How can a binder grip a surface built mostly from loops rich in proline and glycine? Proline has no backbone NH to donate, glycine has no side chain to enclose, and loops may lose freedom on binding. This site on inorganic pyrophosphatase from Actinomycetes poses that problem for a nanobody (VHH).

Target sequence: MGDFFALLDALARGNDLVVDRPRGRPHPRIPEAVYPLDYGHLLGTRGGDGAEVDVFVGSARGLGVVGVLLTTDLAKGDVETKVLLDCTADEIAAARAFCADVLRIGGELVPRPPPSPASSPSPPPSGTR

Starting nanobody: EVQLVESGGGLVQPGRSLTLSCAASGFTGPAIWEGWYRQAPGKQRELVAAISVVETYYADSVKGRFTISRDNAKNSIYLQMNSLRPEDTALYYCARLYYNSGGDLYEVWGQGTQVTVSS

Predicted starting complex, target first:
């Protein structure tokens, strides 16, 4: 558990999630910008802007962190990492489009990479656990 | 308990095709990554192809020849292997990376299926 995404997933699992902007909720400063999926933050965490870590929450319960969106908000003067938790492919596309096209803050997708062979031991015989 | 079972291996001539299957059972949630690894005698295990909700991955040595796919209804992944070469000879394993109900990250492996490419 030493890589960025494993640590980020542990952070998300170890802290309470609060959904501030449920799906369908307008953005507080841009009323026509309607959230395409649940958006919130992790209590007790601290992101790049000093506020709590932001999370898009999808419908694939139990999936975990599948990636992040990197955003740059010129109006606020900040760069943030927005976590993609439990998101399906369609939800990732929707979150990306929302950030890039509606909020105009970018939305560079960094997907969670596959496990490398160097980080996995030789496979044990298939078993029950 | 969770289990992955590979099938579809065998002896084939160079240039031929083979489809590997991996059936998953006992899982209660989705996987972050599912993939195919292979290990030839005397070599380290290598990732061949992998699939997630975001993307697919292929090792350079198999790009354009191998295709990974997923059937959600059968909870299975497949590896279509075309234009097989002797250097593709290996024991092929499927693997799944997922979180259990307790939030622990698990890596589950199948027993492997042998692919031998020889004239």
């Amino acid at each position: 558990m030493g890589d960025f995404f494993a640590l980020l997933d542990a952070l998300a699992r170890g802290n309470d999630l609060v959904v501030d902007r449920p799906r369908g909720r307008p953005h507080p400063r841009i009323p026509e910008a309607v959230y395409p999926l649940d958006y919130g933050h992790l209590l007790g965490t601290r992101g790049g802007d000093g506020a709590e870590v932001d999370v898009f929450v999808g419908s694939a319960r139990g999936l975990g962190v599948v990636g992040v969106l990197l955003t740059t908000d010129l109006a606020k003067g900040d760069v943030e990492t927005k976590v993609l938790l439990d998101c399906t492919a369609d939800e990732i596309a929707a979150a990306r489009a929302f950030c890039a096209d509606v909020l105009r803050i970018g939305g560079e997708l960094v997907p969670r990479p596959p496990p490398s062979p160097a980080s996995s031991p030789s496979p044990p015989p298939s078993g029950t656990r | 308990e969770v289990q992955l079972v590979e099938s579809g291996g065998g002896l084939v001539q160079p240039g031929r095709s083979l489809t590997l299957s991996c059936a998953a059972s006992g899982f209660t949630g989705p996987a972050i990554w599912e993939g195919w690894y292979r290990q030839a005698p005397g070599k380290q295990r290598e990732l061949v192809a992998a699939i997630s909700v975001v993307e697919t991955y292929y090792a350079d040595s198999v790009k354009g020849r191998f295709t990974i796919s997923r059937d959600n209804a059968k909870n299975s992944i497949y590896l279509q292997m075309n234009s097989l070469r002797p250097e593709d000879t290996a024991l092929y394993y499927c693997a799944r990376l997922y979180y259990n109900s307790g939030g622990d990250l698990y890596e589950v492996w199948g027993q492997g299926t042998q692919v031998t490419v020889s004239s």

All structures and effects on binding described here are computed predictions, not laboratory measurements. Numbering is sequential along each chain rather than by an antibody scheme, and every substitution is in the binder.

## Round 1: p.Ile32Leu

In CDR1, p.Ile32Leu is expected to help and is kept. Both isomers lie against target Arg112, while binder Val54 gains contact with target Val66. Moving the branch away from the backbone may let the loops settle more closely.

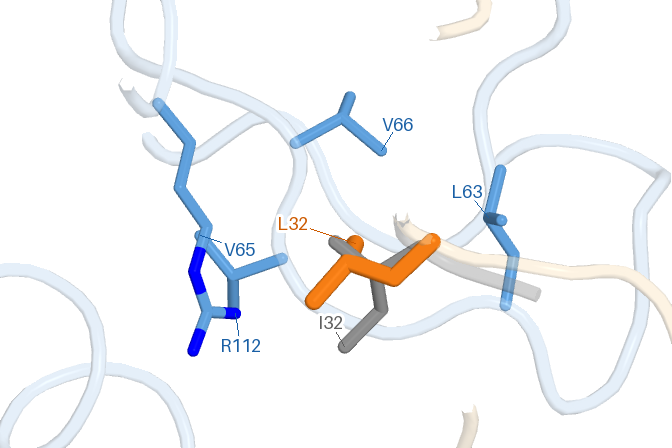
The p.Ile32Leu site, with the old side chain gray, the new one orange, and target Leu63, Val65, Val66 and Arg112 blue. These views use one predicted model apiece and draw its polar contacts as dashes; a bond that most other predictions lack is treated as absent in the text.

## Round 2: p.Glu107Met

With p.Glu107Met added in CDR3, the nanobody is predicted to bind more tightly, making this the best design so far. Glutamate only grazes target Pro121. Methionine rests against target Pro115, Ser120 and Pro121, and its backbone hydrogen-bonds to that of Ser122. Among other gains, binder Tyr37 bonds to the backbone of target Pro115. A flexible, nonpolar chain probably suits these rings better than a carboxylate.

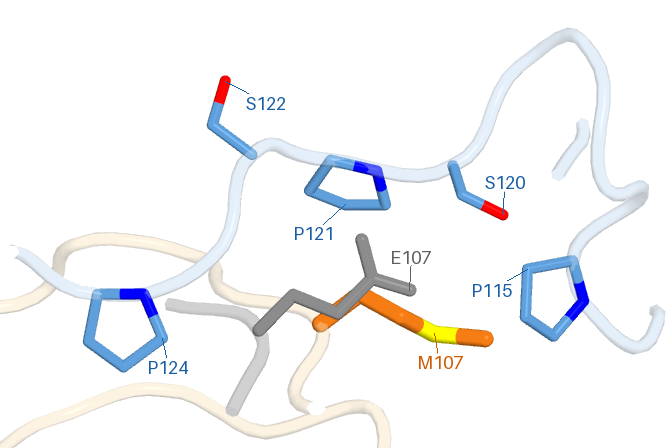
Substitution p.Glu107Met beside target Pro115, Ser120, Pro121 and Ser122.

## Round 3: p.Val54Trp

The predicted effect of p.Val54Trp in CDR2 is negative. Valine touches target Val66 and Pro111, whereas tryptophan reaches the helical residues Ala89 and Ile92. Binder Val53 also loses target Val66. The new contacts apparently do not repay those surrendered, and valine stays.

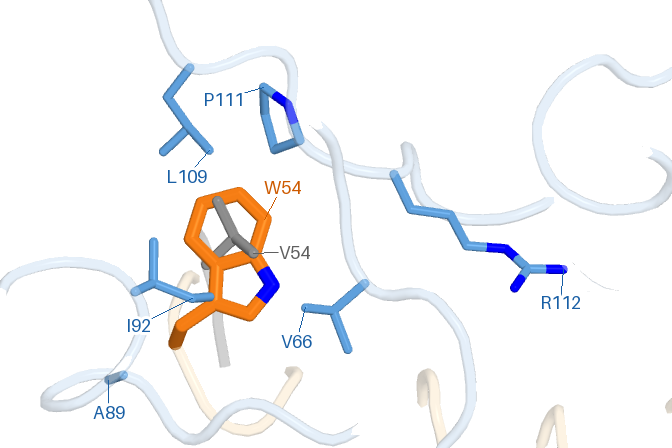
Substitution p.Val54Trp with target Val66, Ala89, Ile92 and Pro111.

## Round 4: p.Pro30Asn

The CDR1 substitution p.Pro30Asn is expected to hurt and is dropped. Proline sits against target Gly62 and Leu63, but asparagine merely brushes Ala60 and Leu63. Although binder Leu32 gains target Gly64, a polar amide seems a poor replacement for the rigid ring.

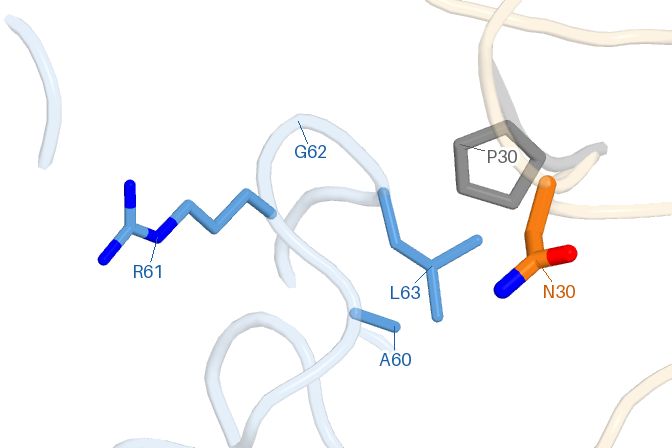
Substitution p.Pro30Asn near target Ala60, Gly62 and Leu63.

## Round 5: p.Tyr98Pro

A design carrying p.Tyr98Pro in CDR3 is predicted to bind much more weakly. Tyrosine has only marginal contact with target Pro124, yet the proline variant cannot be placed reliably on the target. Proline removes an NH and restricts the backbone, so it may distort the base of CDR3. Tyrosine is retained.

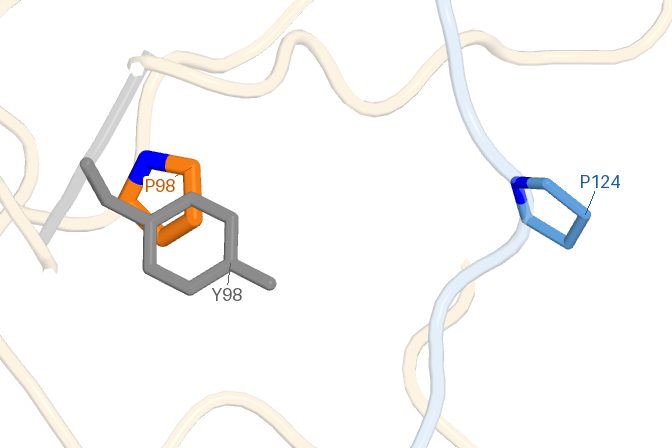
Substitution p.Tyr98Pro with target Pro124.

## Round 6: p.Met107Val

For p.Met107Val, the predicted effect is strongly negative, so methionine remains. Valine keeps target Pro121 but gives up Pro115, Ser120 and the backbone bond to Ser122. Binder Leu105 and Tyr106 also lose target Pro121 and Pro123, respectively. Nonpolar character alone appears insufficient without methionine's reach.

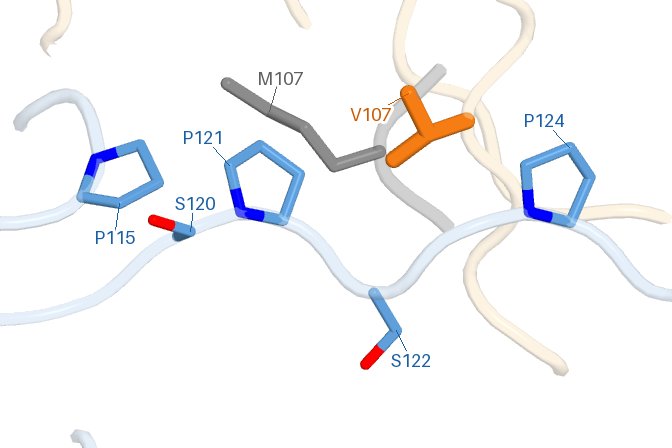
Substitution p.Met107Val beside target Pro115, Ser120, Pro121 and Ser122.

## Round 7: p.Pro30Gly

Introducing p.Pro30Gly is expected to hurt. Proline's contacts with target Gly62 and Leu63 dwindle to a faint touch on Leu63, and binder Met107 loses its bond to target Ser122. Together with the asparagine result, this suggests that the ring supplies both contact surface and loop shape. Proline stays.

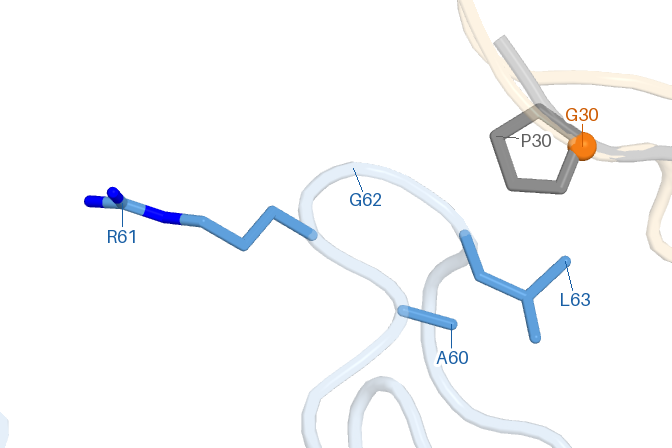
Substitution p.Pro30Gly near target Gly62 and Leu63.

## Round 8: p.Tyr106Ile

With p.Tyr106Ile in CDR3, the nanobody is predicted to bind more weakly, and the change is discarded. Tyrosine lies along target Pro123, Pro124 and Pro125. Isoleucine finds no lasting contact, and the bond between binder Met107 and target Ser122 disappears. Aromatic faces associate favorably with proline rings, which plausibly explains the difference.

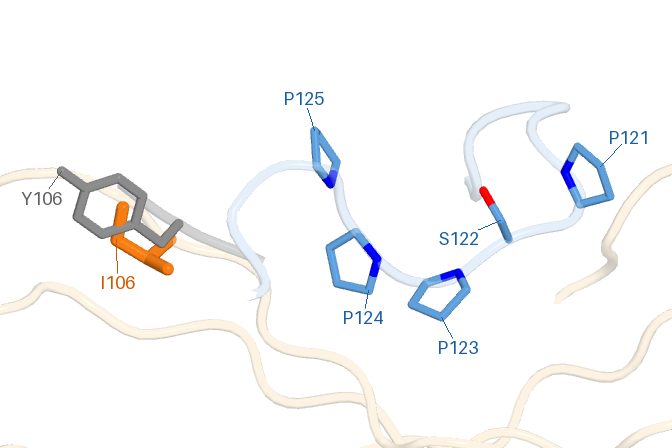
Substitution p.Tyr106Ile alongside target Pro121 through Pro125.

## Round 9: p.Gly103Arg

The predicted effect of p.Gly103Arg in CDR3 is negative, leaving glycine in place. Either residue only skims target Arg13, so the contacts do not explain the result. Repulsion between the arginines is one possibility.

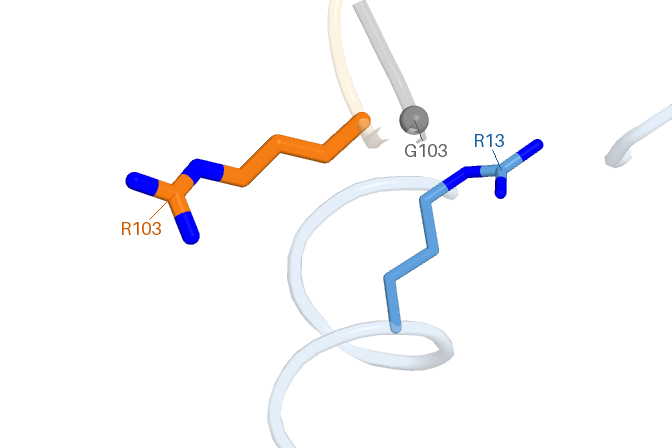
Substitution p.Gly103Arg with target Arg13.

## Round 10: p.Ala31Asp

In CDR1, p.Ala31Asp is expected to hurt and is not kept. Both residues sit at the fringe of target Leu63, and binder Ala50 even gains contact with target Pro114. These contacts offer no clear cause.

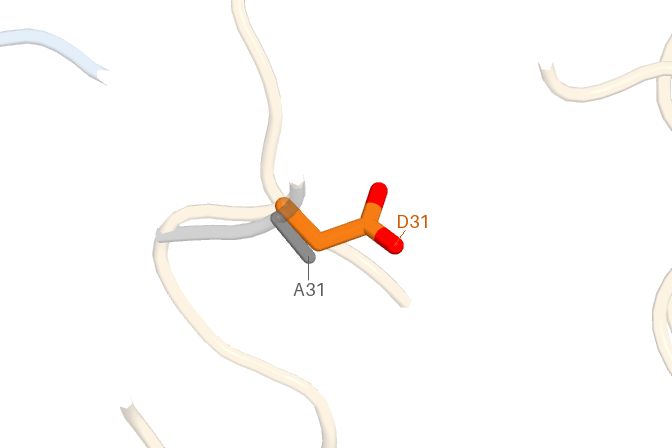
Substitution p.Ala31Asp, with no target residue near enough to draw.

## Round 11: p.Leu97Phe

The CDR3 variant p.Leu97Phe is predicted to bind far more weakly, so leucine is retained. Leucine spans target Pro115 and Pro121, while phenylalanine holds only Pro115. Binder Arg45 gains target Pro124, but binder Tyr106 loses the whole stretch from Pro123 to Pro125. The larger ring may displace the target's tail, so a nearby proline does not always call for an aromatic partner.

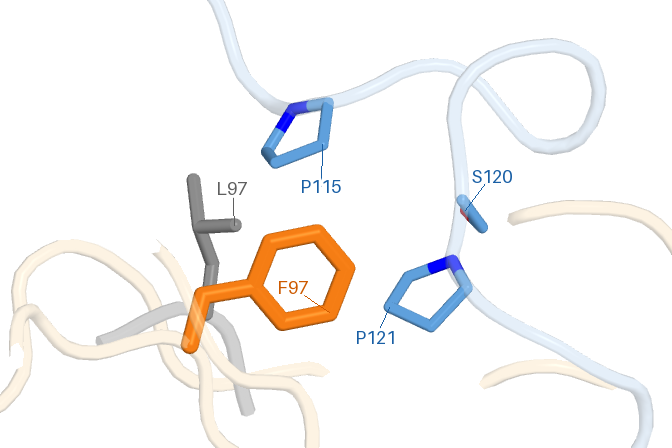
Substitution p.Leu97Phe beside target Pro115, Ser120 and Pro121.

## Round 12: p.Leu32Trp

Substitution p.Leu32Trp is expected to hurt greatly and is set aside. Leucine fits between target Leu63 and Arg112, whereas tryptophan yields no dependable model of the complex. The indole is probably too bulky for this space.

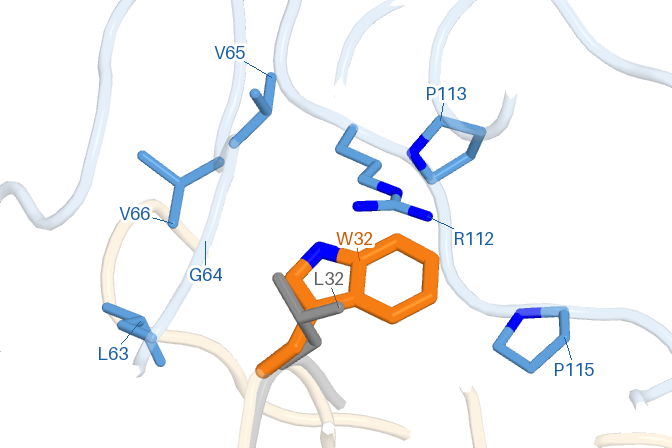
Substitution p.Leu32Trp among target Leu63, Gly64, Val66 and Arg112.

## Round 13: p.Tyr99Thr

For p.Tyr99Thr in CDR3, the predicted effect is positive, and threonine joins Leu32 and Met107 in the best design so far. Tyrosine hydrogen-bonds to target Asp9 and Arg112 and leans on Asp9, Arg13 and Gly64. Threonine instead bonds to the backbone of target Gly62 and Leu63.

Binder Val54 loses target Val66, but binder Leu32 and Leu105 gain target Gly64 and Ala6, respectively, and the backbone of binder Gly103 bonds to target Arg13. A hydroxyl on a shorter side chain may let the neighboring loops approach more closely.

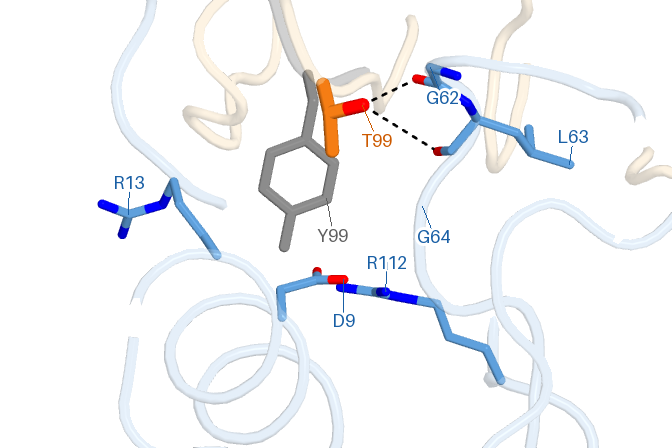
Substitution p.Tyr99Thr with target Asp9, Arg13, Gly62, Leu63 and Arg112.

## Round 14: p.Tyr106Ile

Repeated with binder Thr99 present, p.Tyr106Ile is expected to hurt severely. Isoleucine again fails to hold target Pro123 through Pro125, and now the nanobody shifts position. Binder Leu97 and Leu105 lose target Pro121, and binder Gly103 loses its bond to target Arg13. Tyrosine, which stays, seems to steady the surrounding interface.

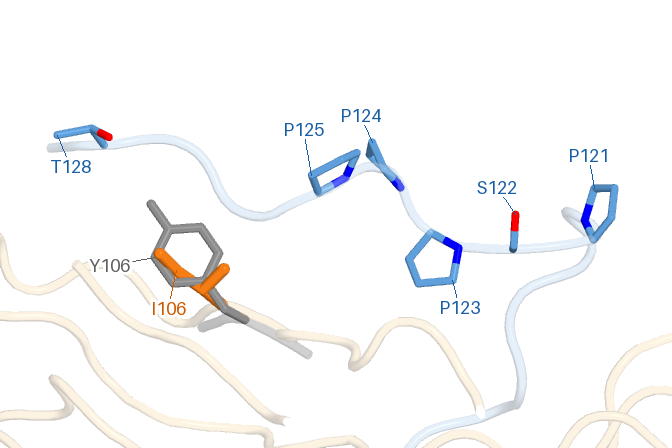
Substitution p.Tyr106Ile alongside target Pro121 through Pro125 and Thr128.

## Round 15: p.Leu32Gln

With p.Leu32Gln, the nanobody is predicted to bind much more weakly, and leucine remains. Leucine by now contacts target Leu63, Gly64, Val66 and Arg112. Glutamine keeps Arg112 and hydrogen-bonds to the backbone of target Leu63 and Val65. However, binder Thr99 and Gly103 lose their bonds to target Gly62 and Arg13, and binder Leu105 leaves target Pro121. The new bonds apparently cannot offset the lost contacts and the cost of stripping water from an amide.

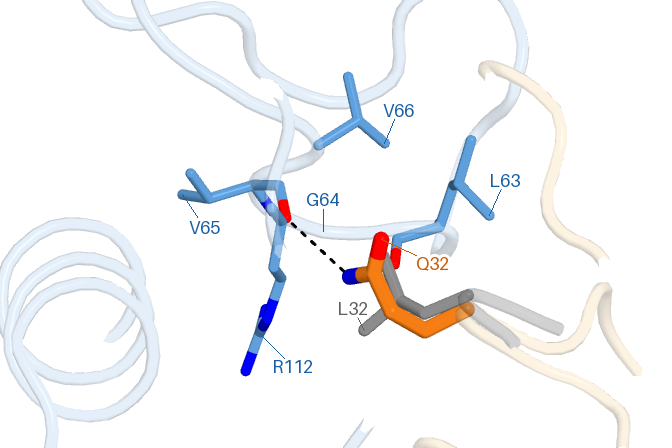
Substitution p.Leu32Gln among target Leu63 through Val66 and Arg112.

## What the target asks of a binder

The best design overall combines p.Ile32Leu, p.Tyr99Thr and p.Glu107Met. Its interface is modelled with confidence, and it is predicted to bind far more tightly than the starting nanobody.

Final sequence: EVQLVESGGGLVQPGRSLTLSCAASGFTGPALWEGWYRQAPGKQRELVAAISVVETYYADSVKGRFTISRDNAKNSIYLQMNSLRPEDTALYYCARLYTNSGGDLYMVWGQGTQVTVSS

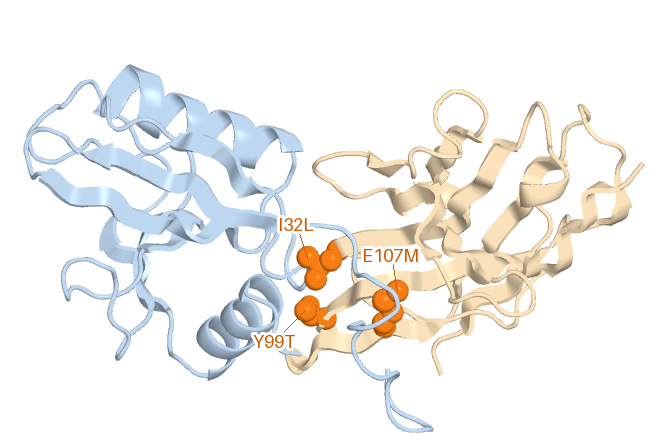
The final complex, with the target pale blue, the binder pale orange and the substituted side chains as orange spheres.

Around the target loop from Gly62 to Gly64, the predictions favor compact binder residues: a rigid proline at 30, a nonpolar leucine at 32 and a threonine at 99 that bonds to the target backbone. Nearby, the small Val54 suits target Pro111.

Along the target's proline-rich tail, they favor leucine at binder position 97, an aromatic tyrosine at 106 and a long, flexible methionine at 107. Binder Trp33 lies along target Arg112 through Pro115 and bonds to that backbone in both the starting and final models, although no round tests it.

The predictions argue against extra bulk at binder positions 32, 54 and 97, an amide at 30 or 32, glycine at 30, and short branched side chains at 106 or 107. Even positions with little contact call for care, since aspartate at 31, proline at 98 and arginine at 103 are all expected to hurt.